Mutating a minibinder against a Caenorhabditis RNase H type-1 domain-containing protein

The starting design is a 92-residue minibinder that rests its second and third helices against a mostly helical face of an RNase H type-1 domain-containing protein from Caenorhabditis. All structures and binding effects here are computed, not measured, so they may be mistaken.

Target sequence, possibly one domain of the full protein: MYIKRAELSGKASFCQKMTTAVVHVSGYSKPIGLEDHQMCYTAYWGVDHPNSHQAVVEGYLNKVHVELFAARMAIRTAAKQKYSRIIVRCDSRFAYDQIKNSANFARAPEEILHLVASIHDYKKQILVEVEFSEN

Starting binder sequence: SRKEELMQKVLDLLDEIEEAAEKSDADDDNKGFIRRSAQVAGKLEDPEDFVKKLNRVVQKFAKTANKKDKKLFEKVIKLLKKILKIAEEINN

Here is the predicted structure of the unmutated complex.
């Protein structure tokens, strides 16, 4: 058998395998003094995964907005790392709804407009699935 | 009609915004945000409220942006202000 790649240029072993990221994102506040707090997020990509981290985020007063920020960062990271799919696990219905319905970003609050628009654009590059867990 | 001519001017300005984002050397996420927002605004029957919101967002971003991003944002702000002026004229 000597037929090979010519007729197969889109057919055979050249198919990219599906690579799926599963990421749990959470927003929370962290005390830095008696009455001072910082807004933070956790992104959990799995046991000992190098993408897993926590970070401080400035410019947000609402933990569900910070959760959405973390989701956008995870989606961008997965796209840049050439995953074919990302499953984003949210703690809030708000973040779930914004990710799922990102095509309606014109209606998004101005504080997160850029996040929802960015998510919408990345959904053109990578398959984005979103889950909401009540706990 | 006059309203149709003014609306076409709005669409032309939105095309300029989209082109400005495409040609810019700003951060890819910021370019994408501007480009997509212009596209969405052009599909709205009445884009005035969205353009007001977009103008506020871009002005806020311009305050802390690096040089490349700020250059794009300031150009977009000028074009958004022209759109809002036309929108006011449409309402009168």
């Amino acid at each position: 058998m000597y037929i090979k790649r010519a007729e197969l240029s889109g057919k055979a072993s050249f198919c990219q395998k599906m690579t799926t990221a599963v990421v749990h994102v959470s927003g929370y506040s962290k005390p830095i003094g008696l009455e001072d707090h910082q807004m933070c997020y956790t992104a959990y990509w799995g046991v000992d995964h190098p993408n897993s981290h926590q970070a401080v985020v400035e410019g947000y007063l609402n933990k569900v907005h910070v959760e959405l920020f973390a989701a956008r960062m995870a989606i961008r990271t997965a796209a840049k790392q050439k995953y074919s799919r990302i499953i984003v696990r949210c703690d809030s219905r708000f973040a779930y709804d914004q990710i799922k319905n990102s095509a309606n970003f014109a209606r998004a609050p101005e504080e997160i407009l850029h996040l929802v628009a960015s998510i919408h654009d990345y959904k053109k590059q990578i398959l984005v699935e979103v889950e909401f867990s009540e706990n | 009609s006059r309203k149709e001519e003014l609306m076409q001017k709005v669409l032309d300005l939105l095309d300029e915004i989209e082109e400005a984002a495409e040609k810019s050397d700003a951060d890819d996420d910021n370019k994408g945000f501007i480009r997509r927002s212009a596209q969405v605004a052009g599909k709205l029957e009445d884009p005035e409220d969205f353009v007001k919101k977009l103008n506020r967002v871009v002005q806020k971003f311009a305050k802390t942006a690096n040089k490349k991003d700020k250059k794009l944002f300031e150009k977009v702000i000028k074009l958004l202000k022209k759109i809002l002026k036309i929108a006011e004229e449409i309402n009168n």

From the binder's second helix, Phe33 lies against the target's Leu113, His114 and Ala117, while Val40 and Arg36 meet the target's Phe105. Arg36 also touches the target's Asp121 and sits near its like-charged Lys124, and binder Asp29 forms a salt bridge with target Arg76.

On the binder's third helix, Phe50 covers the target's Ala106 and Leu113, and Phe61 rests on its His114. Binder Lys53, Arg56 and Val57 gather around target Glu110. Each round mutates the best design so far and is compared with it.

Round 1. Mutating the binder's lysine 53 to leucine is predicted to destabilize the complex severely. Lys53 lies along the target's Glu110 and hydrogen bonds to the backbone of its Ala106 and Ala108. Leucine has no side-chain donor for those bonds, which probably explains why the variant cannot be placed reliably on the target. Lysine stays.

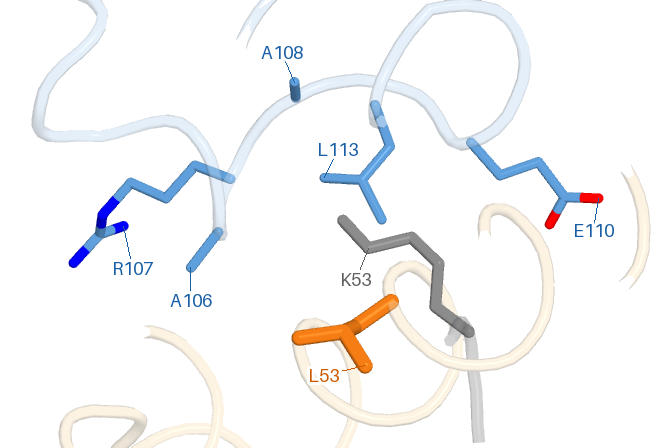
Lysine 53 to leucine, overlaid on the earlier pose near target Ala106, Ala108 and Glu110, with the old side chain gray, the new one orange and target residues blue. Dashes in these pictures mark polar contacts in a single prediction; the discussion ignores those that don't recur across predictions.

Round 2. Changing aspartate 29 to glutamine and valine 57 to lysine gives a much poorer predicted binder, with no dependable pose. Glutamine lacks the charge that pairs Asp29 with the target's Arg76. Lysine might seem to suit the target's Glu110, but it replaces a compact contact and adds positive charge beside the binder's Lys53 and Arg56. Either change could be responsible, and both are dropped.

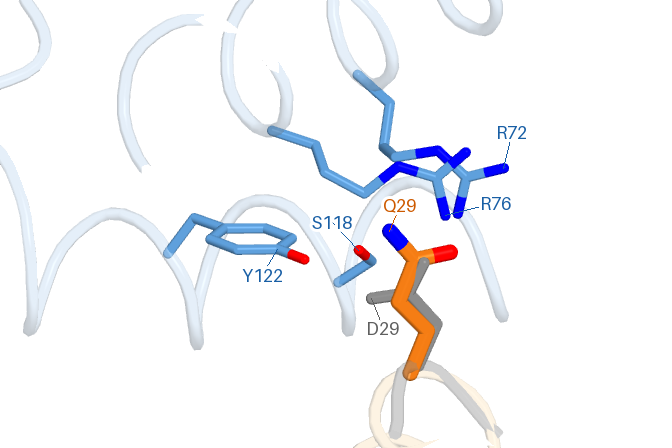
Aspartate 29 to glutamine, overlaid on the earlier pose near target Arg72, Arg76, Ser118 and Tyr122.

Round 3. With arginine 36 to leucine and phenylalanine 50 to arginine, the complex is predicted to be far less stable. The second mutation puts a charge where a ring covers the target's nonpolar Ala106 and Leu113, a plausible source of trouble. The first shortens the side chain reaching the target's Phe105 and Asp121. No clear arrangement emerges to tell the two effects apart, and neither is kept.

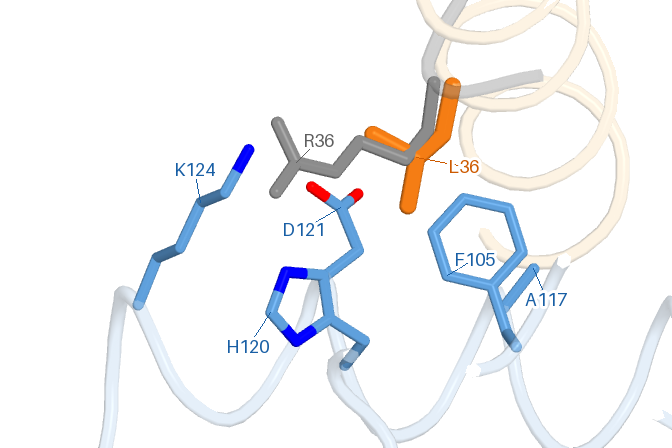
Arginine 36 to leucine, with target Phe105, Asp121 and Lys124.

Round 4. Aspartate 29 to tyrosine, together with valine 57 to tyrosine, makes a far poorer predicted binder. The binding mode becomes uncertain, so the new contacts are unknown. Tyrosine cannot reproduce the salt bridge to the target's Arg76, and a large ring may not fit where valine meets the target's Glu110. The starting design stands.

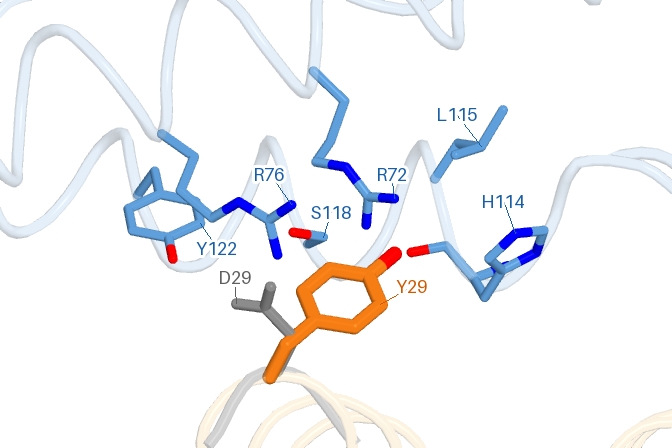
Aspartate 29 to tyrosine, overlaid on the earlier pose near target Arg72, Arg76 and Tyr122.

Round 5. Glycine 32 to asparagine plus valine 40 to leucine leaves the predicted stability of the complex about unchanged. Binder position 32 only grazes the target's Asp121 in either form. Leu40 keeps valine's contact with the target's Phe105 and extends to Ala106, so there appears to be room here, though the pair brings no net benefit and is set aside.

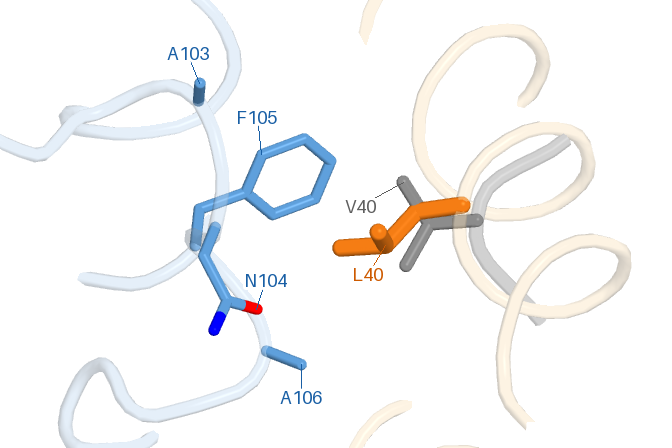
Valine 40 to leucine, with target Phe105 and Ala106.

Round 6. Arginine 56 to methionine is predicted to destabilize the complex greatly. Methionine still lies against the target's Glu110, but the salt bridge that arginine makes with it is gone. Since this is a single mutation and the contact survives, the likely lesson is that Glu110 needs a charged partner here. Arg56 is retained.

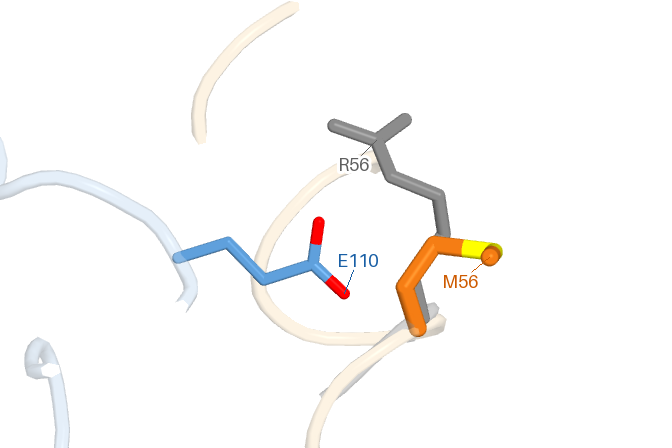
Arginine 56 to methionine, with target Glu110.

Round 7. The variant carrying glycine 32 to tyrosine and phenylalanine 61 to threonine is a much poorer predicted binder. Tyr32, despite its size, just brushes the target's Asp121, as glycine does. Thr61 has no lasting contact with the target, whereas phenylalanine rests on the target's His114. That loss is the more obvious suspect, although the tyrosine cannot be cleared. Both are discarded.

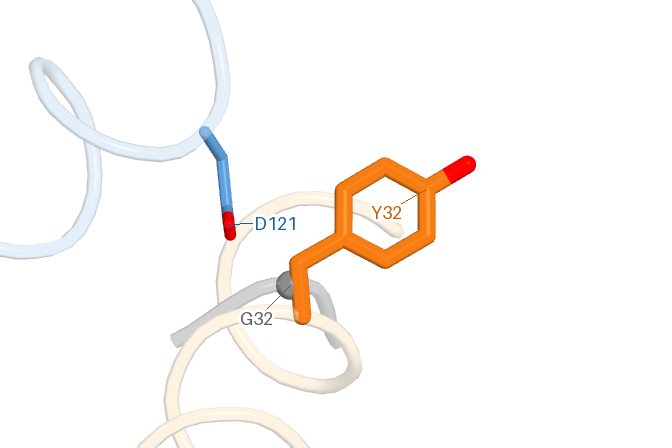
Glycine 32 to tyrosine, with target Asp121.

Round 8. Arginine 36 to lysine and valine 40 to proline are together predicted to destabilize the complex sharply. Both original residues touch the target's Phe105, and the variant has no trustworthy pose. Lysine preserves the charge, while proline removes a backbone hydrogen bond donor and may distort the binder's second helix. This says little about lysine alone, and neither mutation goes forward.

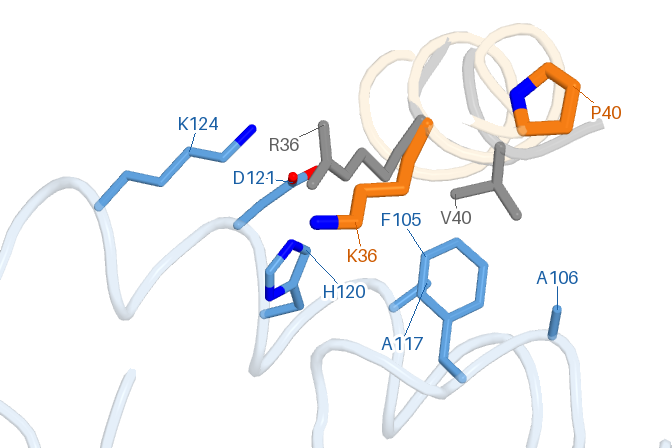
Arginine 36 to lysine and valine 40 to proline, overlaid on the earlier pose near target Phe105, Asp121 and Lys124.

Round 9. Lysine 53 to aspartate yields a far poorer predicted binder, which finds no convincing position on the target. Aspartate cannot donate hydrogen bonds to the backbone of the target's Ala106 and Ala108, and it brings negative charge toward Glu110. Taken with the leucine result, this suggests that the site wants a long side chain ending in a positive donor group. Lys53 remains.

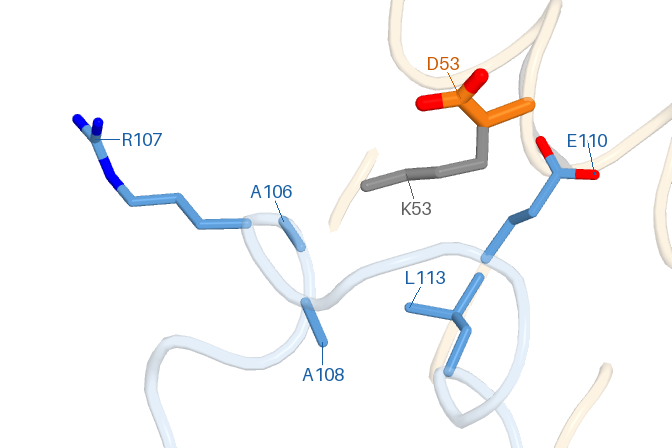
Lysine 53 to aspartate, overlaid on the earlier pose near target Ala106, Ala108 and Glu110.

Round 10. Combining arginine 36 to histidine with valine 57 to asparagine is predicted to destabilize the complex heavily. Histidine may span the target's Phe105 and Asp121 less well, and asparagine replaces valine's nonpolar contact at the target's Glu110 with a polar group that suits helices poorly. The pose is too uncertain to check either idea, and the pair is dropped.

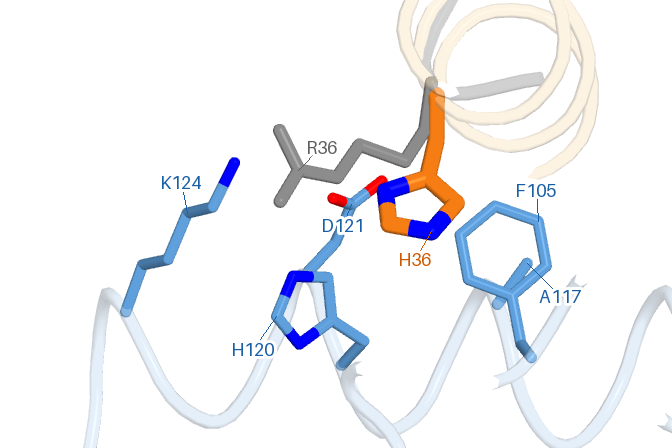
Arginine 36 to histidine, overlaid on the earlier pose near target Phe105, His120 and Asp121.

Round 11. Phenylalanine 33 to histidine, on its own, produces a much poorer predicted binder. Phe33 sits on the largely nonpolar patch formed by the target's Leu113, His114 and Ala117, and without it no reliable pose is found. A smaller, more polar ring presumably covers that patch less well and costs more to remove from water. Phenylalanine stays.

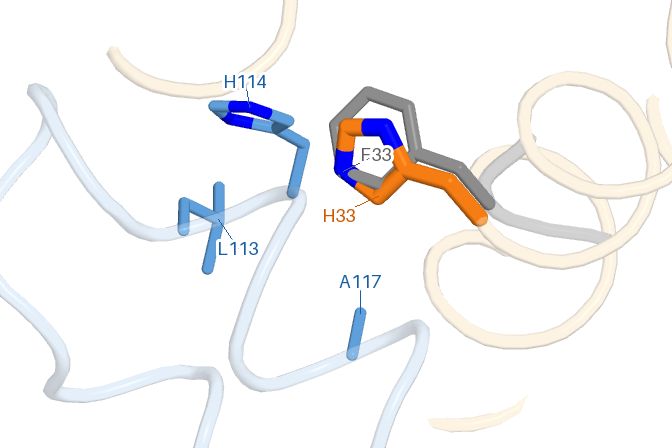
Phenylalanine 33 to histidine, with target Leu113, His114 and Ala117.

Round 12. Phenylalanine 61 to leucine is predicted to stabilize the complex. Leucine rests on the target's His114 just as phenylalanine does, so the local contact does not explain the gain. Elsewhere, binder Asp27 picks up a salt bridge with target Arg76, and binder Asp29 now lies against target Arg72 and pairs with its charge. Perhaps leucine lets the binder settle closer while keeping the contact that threonine loses. This becomes the best design so far.

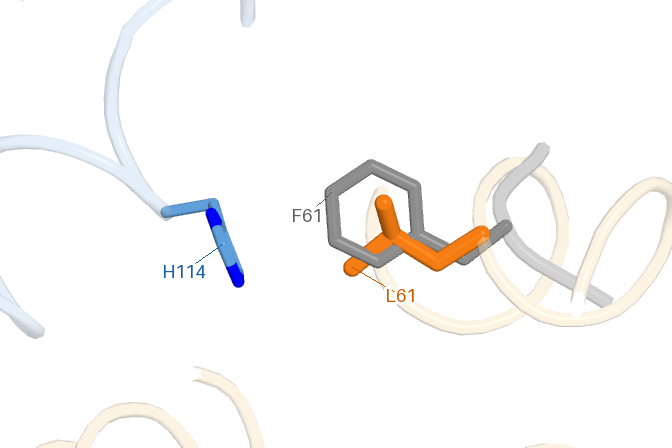
Phenylalanine 61 to leucine, with target His114.

Round 13. Aspartate 25 to glutamate with arginine 36 to tyrosine gives a better predicted binder. Position 25, in a binder loop, makes no steady target contact in either form. In the Leu61 design, Arg36 touches the target's Phe105, His120, Asp121 and Lys124, with a salt bridge to Asp121 but a like charge beside Lys124. Tyr36 gives up both charge interactions and lies across the target's Phe105, Ala117, His120 and Asp121. The binder's Gln39 gains a hydrogen bond to target Lys124, and its Leu44 reaches target Ala106. On the other hand, binder Arg35 now sits near that lysine's like charge, and binder Lys60 loses a salt bridge with target Glu110. The broad, neutral ring is the likelier contributor, but it is not tested alone. Both mutations are carried forward.

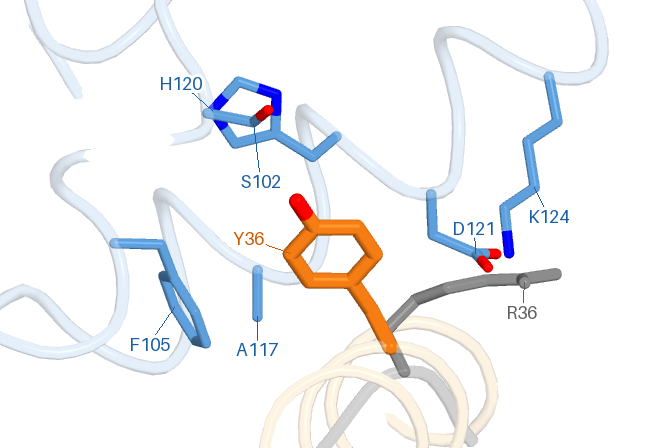
Arginine 36 to tyrosine, with target Phe105, Ala117, His120, Asp121 and Lys124.

Round 14. Aspartate 27 to tyrosine and phenylalanine 33 to valine are predicted to destabilize the complex drastically, leaving its geometry unresolved. The first removes a charged partner of the target's Arg76, and the second shrinks the side chain covering its His114 and Ala117. Round 11 makes Phe33 a reasonable suspect, but both losses may matter. Neither mutation is kept.

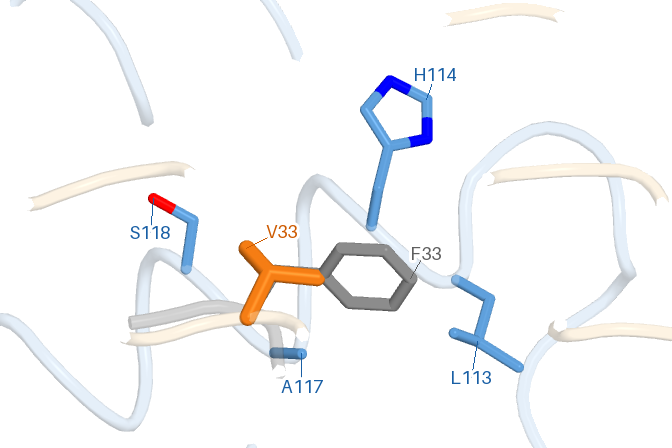
Phenylalanine 33 to valine, with target Leu113, His114 and Ala117.

Round 15. Arginine 35 to glycine plus valine 40 to glutamine makes neither a better nor a poorer predicted binder. Gly35 has no steady target contact, so a salt bridge to the target's Asp121 and a likely repulsion from its Lys124 disappear together and may cancel. Gln40 still touches the target's Phe105, now joined by binder Ser37, while binder Gln39 loses its hydrogen bond to Lys124. The best design so far is unchanged.

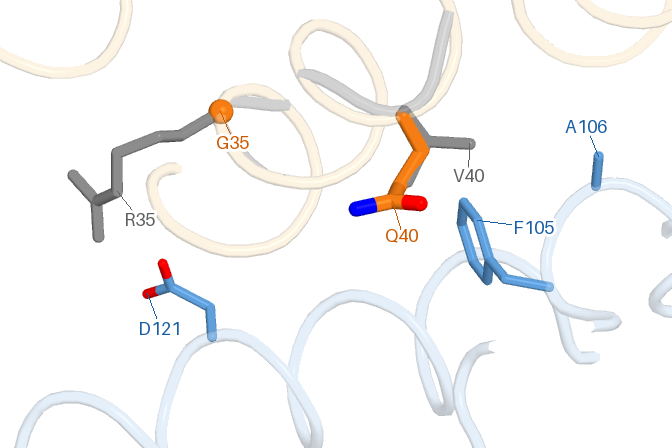
Valine 40 to glutamine and arginine 35 to glycine, with target Phe105, Ala106 and Asp121.

Round 16. After serine 37 to phenylalanine and valine 40 to isoleucine, the complex is predicted to be much less stable, and no credible pose remains. Ser37 only skims the target's Phe105 and Ala117, but that need not mean there is space for a ring. Because leucine and glutamine are tolerated at binder position 40, crowding by Phe37 seems likelier than a problem with isoleucine, though this is not isolated. Both are dropped.

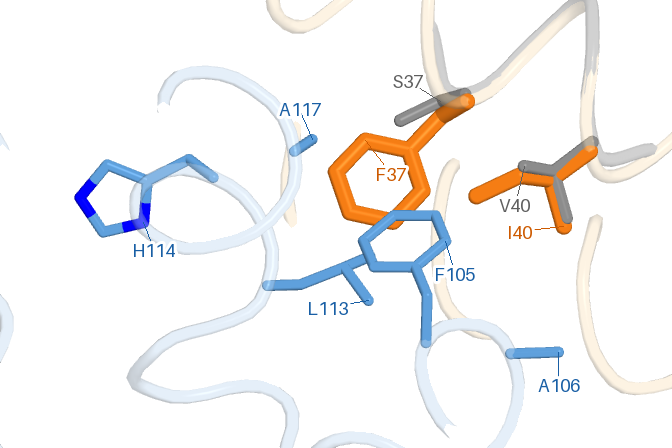
Serine 37 to phenylalanine and valine 40 to isoleucine, overlaid on the earlier pose near target Phe105, Leu113 and Ala117.

The overall best is the design from round 13, carrying aspartate 25 to glutamate, arginine 36 to tyrosine and phenylalanine 61 to leucine. It is a far better predicted binder than the start, and its interface is modelled with confidence.

Final binder sequence: SRKEELMQKVLDLLDEIEEAAEKSEADDDNKGFIRYSAQVAGKLEDPEDFVKKLNRVVQKLAKTANKKDKKLFEKVIKLLKKILKIAEEINN

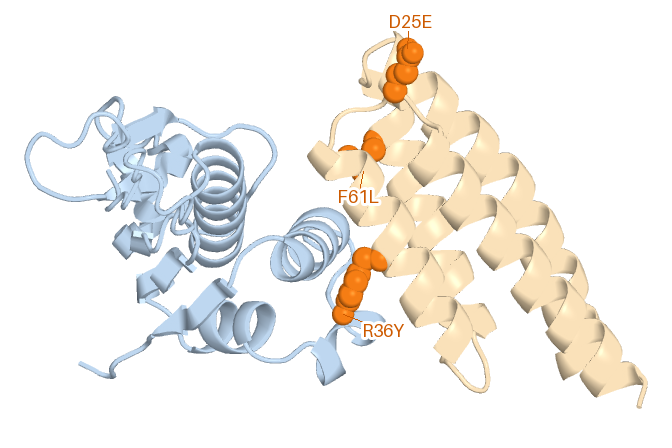
The whole final complex, with the target pale blue, the binder pale orange and the side chains that differ from the start as orange spheres.

For this target, the predictions favor a nonpolar center with matched charges around it. Binder Phe33 and Phe50 cover the target's patch of Phe105, Ala106, Leu113, His114 and Ala117, with leucine preferred to phenylalanine at position 61. Tyrosine at binder position 36 appears to suit the surface between target Phe105 and Asp121. Around target Glu110, the predictions favor the binder's Lys53 for its backbone hydrogen bonds, Arg56 for its salt bridge and probably the compact Val57. At the other edge, binder Asp27, Asp28 and Asp29 complement the target's Arg72, Arg76 and Lys80.

The best-supported changes to avoid are removing the positive side chain at binder position 53 or 56 and putting a more polar ring at 33. Paired mutations also caution against neutralizing 27 or 29, a charge at 50, a short polar residue at 61, bulk at 37 and proline at 40. Positions 35 and 40 otherwise look fairly forgiving in these predictions.